Q: The target is small ribosomal subunit protein uS8: MITDPIANVVCQINNAIRVKQKEATFYSSKVIKSILQIFEDEGYIEGFVHKTSETGISVATVFFKYKDGVSAIRGIKRVSKPGYRVYCKAKNLPIVMNGMGTAIISTNQNVMGEKESRKLNLGGEVLLHIW

The starting minibinder is: DDDRSEIRRAFIRLFKGFEETPNLAEFRAEIEELVRRFDKEDARRLARIFIDLFEFDGSGEPKDILMEFFGQ

A: Every structure and binding effect described here is a computational prediction, not a measurement.

Q: What does F to W at position 15, in the binder's first helix, do?

A: It is predicted to impair binding. Tryptophan touches target V49 and K51 as phenylalanine does, but binder L53 and F54 lose contact with K51. The larger ring may crowd its neighbours.

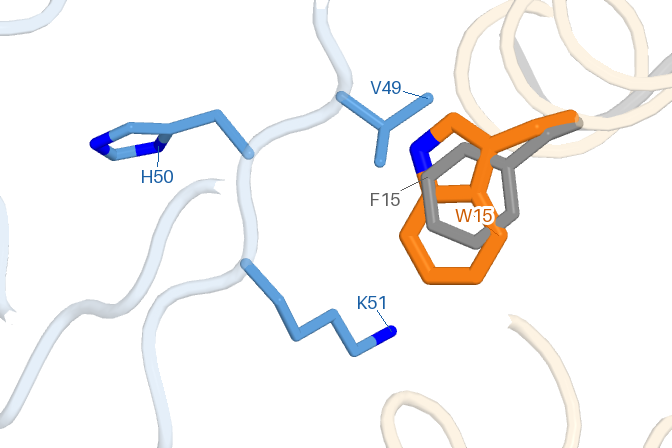
F to W at position 15 beside target V49, H50 and K51, with the old side chain gray, the new one orange and the target blue. Dashes in these pictures mark polar contacts in a single prediction; a bond that most other predictions lack is treated as absent in the text.

Q: What about K to A at position 16 with F to L at position 54, in the third helix?

A: This mutant underperforms the reference, still the starting design, in silico. Binder K16 forms a salt bridge with target E40 and a hydrogen bond to the F48 backbone; alanine can make neither. Leucine also gives up F54's contact with target K51, so either mutation could be responsible.

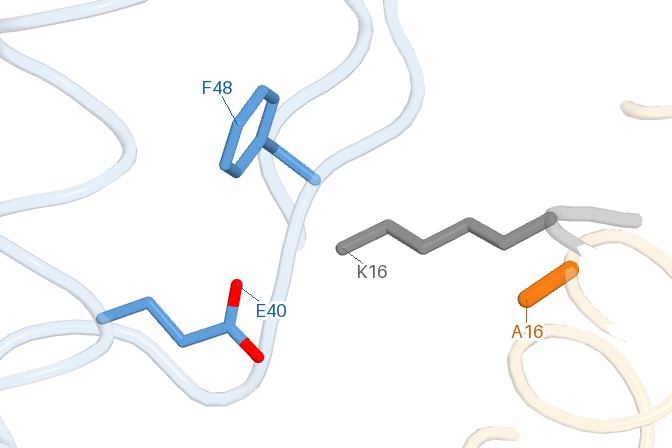
K to A at position 16, with target E40 and F48.

Q: And K to M at position 16, L to M at position 53 and F to L at position 54?

A: The result is a predicted loss. M16 trades lysine's polar bonds for contact with target V49 and H50. M53, in the third helix, leaves target K51 and reaches V59, A60 and T61, while L54 touches K51. The added nonpolar contact apparently cannot replace what is lost.

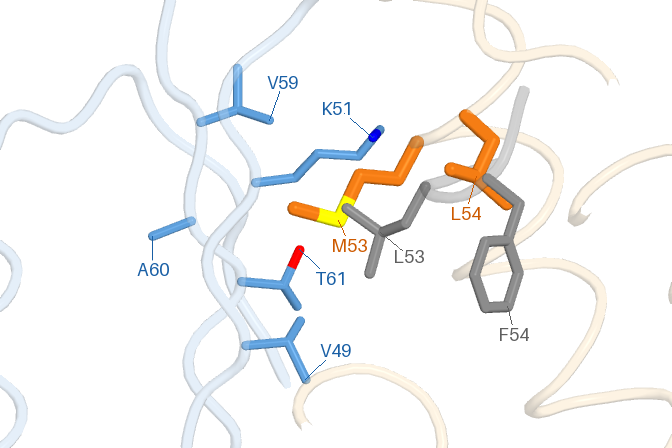
L to M at position 53 and F to L at position 54, with target V49, K51, V59, A60 and T61.

Q: How does F to W at position 50, in the third helix, fare?

A: It is predicted to be deleterious. Both rings rest against target V49 and F63, so the contacts do not explain the loss.

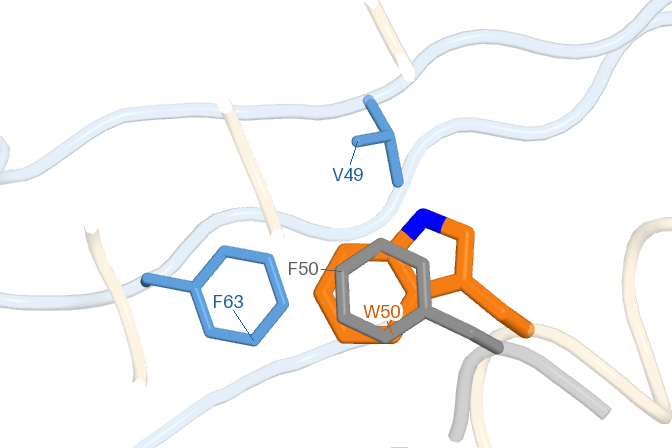
F to W at position 50, with target V49 and F63.

Q: What happens with R to M at position 8, in the first helix?

A: The mutation is predicted to be neutral and is not kept. Methionine retains contact with target F63 and adds E46, while binder R9 loses its packing against E46. Arginine's charge seems dispensable here.

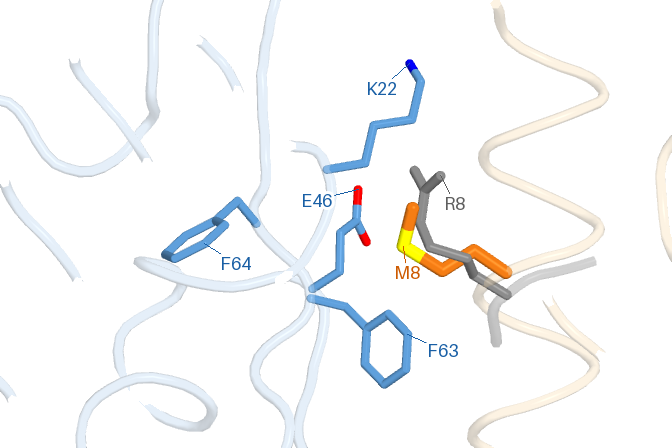
R to M at position 8, with target K22, E46, F63 and F64.

Q: What about I to V at position 49 with F to H at position 56, both in the third helix?

A: The pair underperforms in silico. The shorter V49 of the binder keeps target E23 but exchanges F63 for T61. H56 retains phenylalanine's contacts with target K51, S53, I57 and V59, adding a hydrogen bond to the I57 backbone. Reduced hydrophobicity at either position may outweigh that bond.

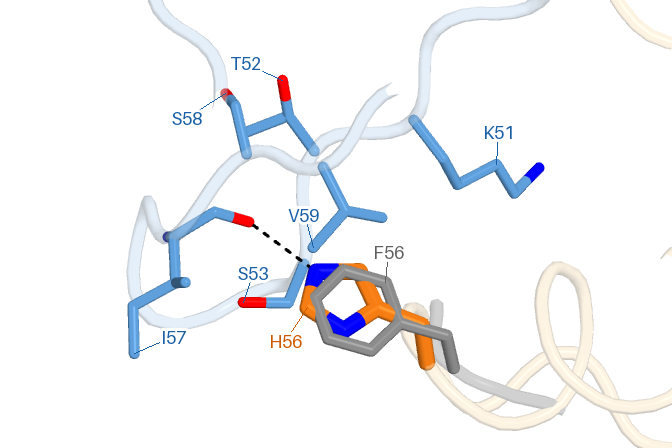
F to H at position 56, with target K51, S53, I57 and V59.

Q: And R to I at position 8?

A: This is a predicted gain and becomes the reference. Isoleucine, like arginine, lies against target F63. Binder R4 gains hydrogen bonds to the backbone of target K22 and F64, and binder S5 gains one to E46. Since methionine is neutral, the compact branched shape probably matters more than removing the charge.

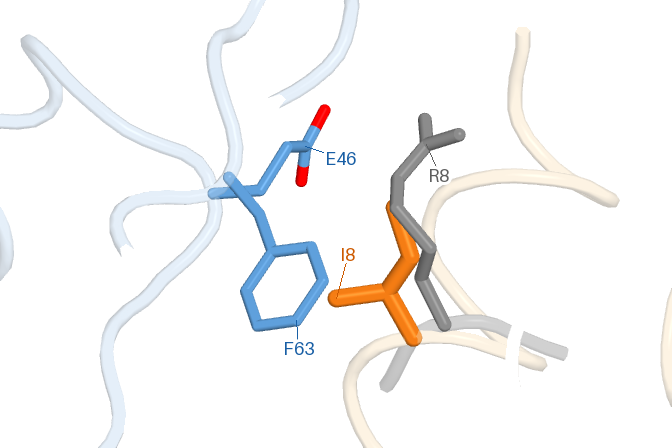
R to I at position 8, with target E46 and F63.

Q: What does I to V at position 12, in the first helix, do?

A: Predicted binding is about unchanged, so isoleucine stays. Valine no longer reaches target G47 but keeps V49 and F63, which may be the contacts that count.

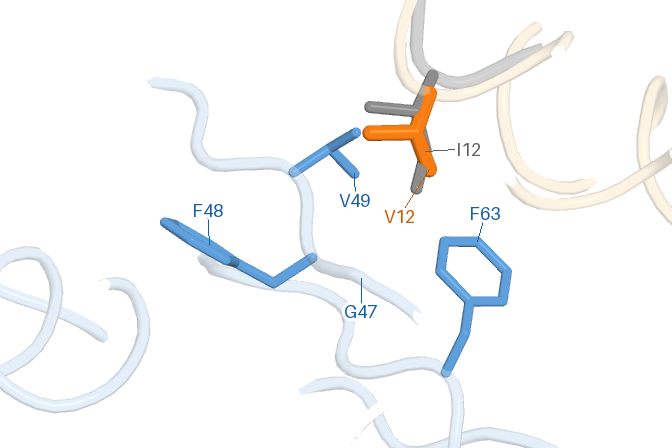
I to V at position 12, with target G47, V49 and F63.

Q: How about R to H at position 4, early in the first helix, with L to D at position 53?

A: They are predicted to be strongly deleterious, and the binder's placement becomes too uncertain to read contacts. The mutations remove R4's hydrogen bonds to the target backbone and put a charge where leucine meets target V49. Burying aspartate there is a plausible cause, though not an isolated one.

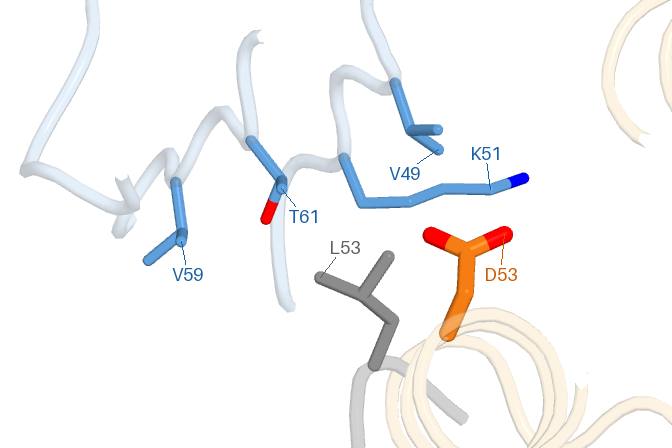
L to D at position 53, with target V49, K51, V59 and T61.

Q: What of F to W at position 15, E to Y at position 19 and F to L at position 56?

A: The predicted loss is large. W15 keeps target V49 and K51, but Y19, in the first helix, loses glutamate's salt bridge to K51. L56 only grazes target S53, E54 and V59, where phenylalanine lies across a broad patch. Binder K16 also loses its bond to target F48. Several weakenings probably add up.

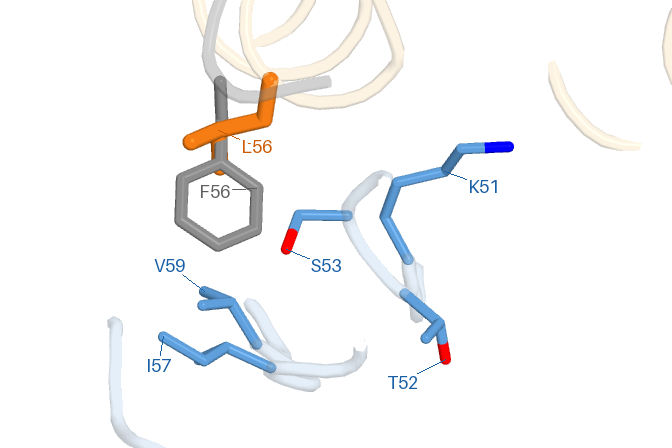
F to L at position 56, with target K51, S53, I57 and V59.

Q: And F to W at position 50, F to L at position 54 and D to R at position 57?

A: This mutant underperforms badly in silico, with no reliable bound arrangement. In the reference, binder D57, in the third helix, forms a salt bridge with target K51, which arginine would probably repel. W50 is already unfavorable alone, so the blame may be shared.

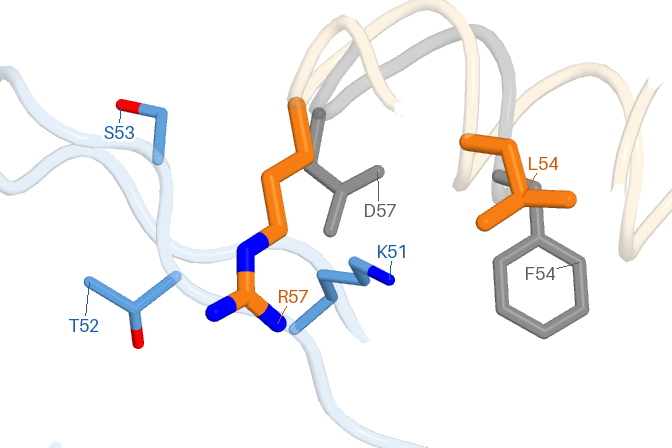
D to R at position 57 and F to L at position 54, with target K51, T52 and S53.

Q: What about F to M at position 15, L to F at position 53 and D to N at position 57?

A: They are predicted to impair binding severely. M15 keeps target V49 but loses K51, and the uncharged N57 gives up the K51 salt bridge. F53 spreads from target V49 onto H50, K51, A60 and T61, yet binder K16 loses its bond to F48. The bulkier ring may disturb the fit.

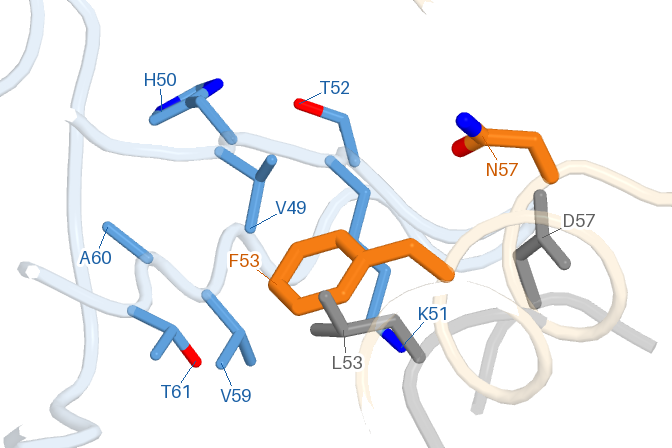
L to F at position 53 and D to N at position 57, with target V49, H50, K51 and T61.

Q: How do K to R at position 16 and K to H at position 40 fare?

A: The mutant outperforms the reference in silico and replaces it. In that reference K16 only bonds to the target F48 backbone; arginine does so while also bridging to target E40. Binder position 40, in the third helix, has no lasting contact before or after. Arginine's long, forked side chain is thus the likelier contributor, although neither mutation is tested alone.

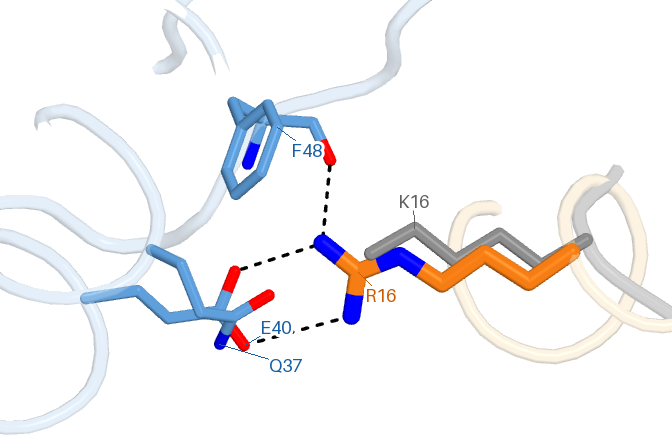
K to R at position 16, with target Q37, E40 and F48.

Q: What does D to A at position 57 do?

A: It is predicted to be deleterious. Aspartate only brushes target S53 and T55 in this reference, whereas alanine touches K51. However, binder L53 loses target V49 and K51, and the binder F54 backbone loses a hydrogen bond to K51. The cost may be indirect.

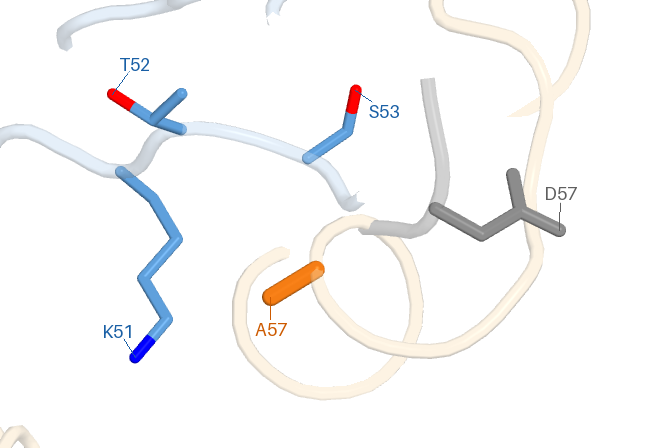
D to A at position 57, with target K51, T52 and S53.

Q: And R to E at position 4, F to D at position 15 and R to K at position 37?

A: Together they are predicted to improve binding, and all are carried forward. E4 replaces arginine's backbone hydrogen bonds with a salt bridge to target K22. D15 trades phenylalanine's packing for a salt bridge to target K51. Position 37, in the second helix, stays clear of the target. The binder shifts, bringing its I12 and I49 against target F63. Matching the lysines' charge plausibly helps, but no single mutation can be credited.

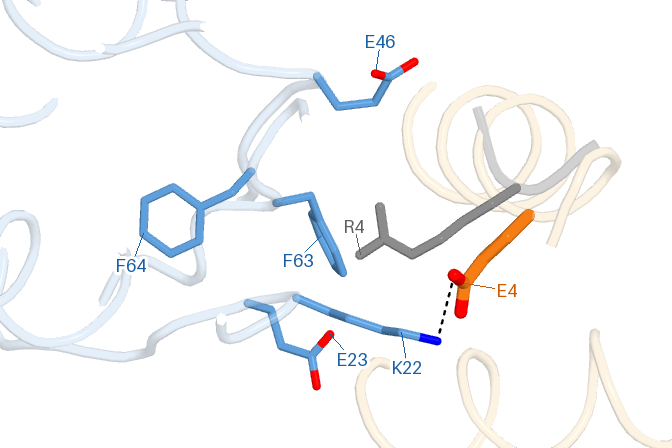
R to E at position 4, with target K22, E23, E46, F63 and F64.

Q: What happens with R to N at position 16?

A: The mutant underperforms in silico. Asparagine loses both the salt bridge to target E40 and the bond to F48, presumably because it is short and uncharged.

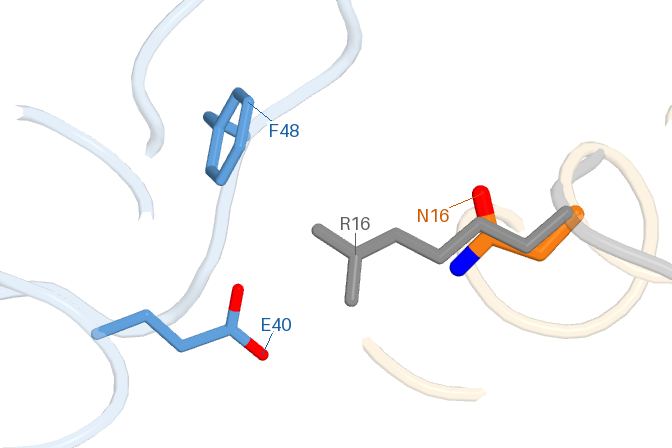
R to N at position 16, with target E40 and F48.

Q: How about D to L at position 57?

A: It brings a predicted loss. Leucine touches target K51, T52 and S53 but cannot form the K51 salt bridge that aspartate makes in this reference. Binder L53 and F56 also lose K51. As with alanine, a nonpolar residue seems to unsettle neighbouring contacts.

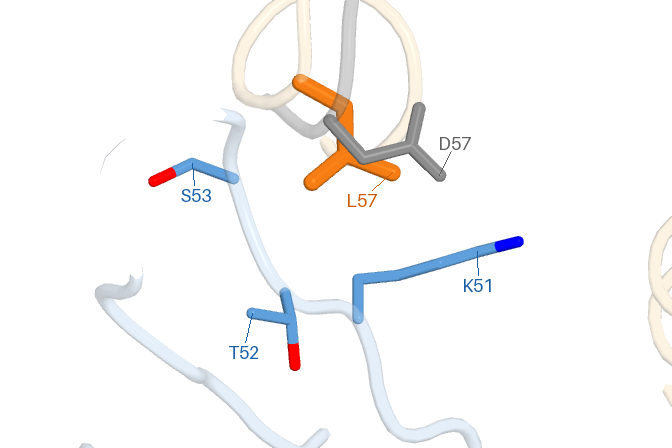
D to L at position 57, with target K51, T52 and S53.

Q: And E to R at position 20, in the first helix?

A: It is predicted to be neutral and is not kept. Neither side chain holds a contact with the target, which probably explains why reversing the charge is tolerated.

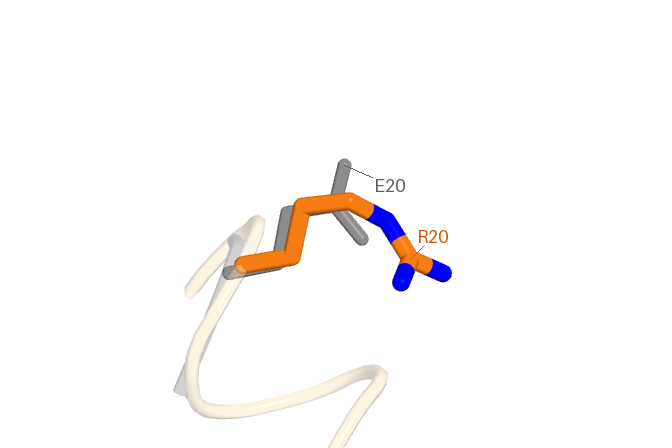
E to R at position 20, with no target residue close enough to be drawn.

Q: Which design is best overall?

A: The current reference, carrying E4, I8, D15, R16, K37 and H40. It far outperforms the start in silico, with a confidently modelled interface: DDDESEIIRAFIRLDRGFEETPNLAEFRAEIEELVRKFDHEDARRLARIFIDLFEFDGSGEPKDILMEFFGQ

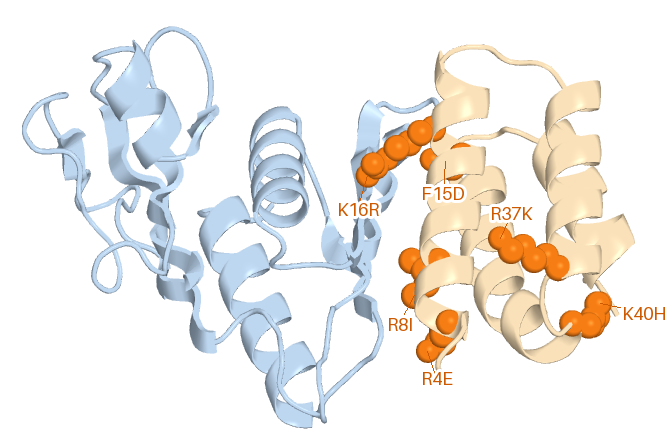
The final complex, target pale blue and binder pale orange, with side chains that differ from the start as orange spheres.

Q: What does this target want from a binder?

A: The predictions favor a hydrophobic centre edged with complementary charges. Binder I8, I12, I49 and F50 cover target F63, F50 and L53 meet target V49, and F56 spans target K51, T52, S53, I57 and V59. Isoleucine is preferred at position 8, while valine is tolerated at position 12.

Around that centre, the predictions favor a long, positive side chain at position 16, reaching target E40 and the F48 backbone, and aspartate at position 57, facing target K51. Acidic residues at positions 4 and 15 pair with target K22 and K51, though their support comes from a combined mutant. Binder R9 and R45 bridge to target E46 and E23 but are never varied.

The predictions disfavor tryptophan at positions 15 and 50, uncharged residues at position 16 and nonpolar ones at position 57. Replacing L53 or F56 also looks risky, although those mutations only appear alongside others.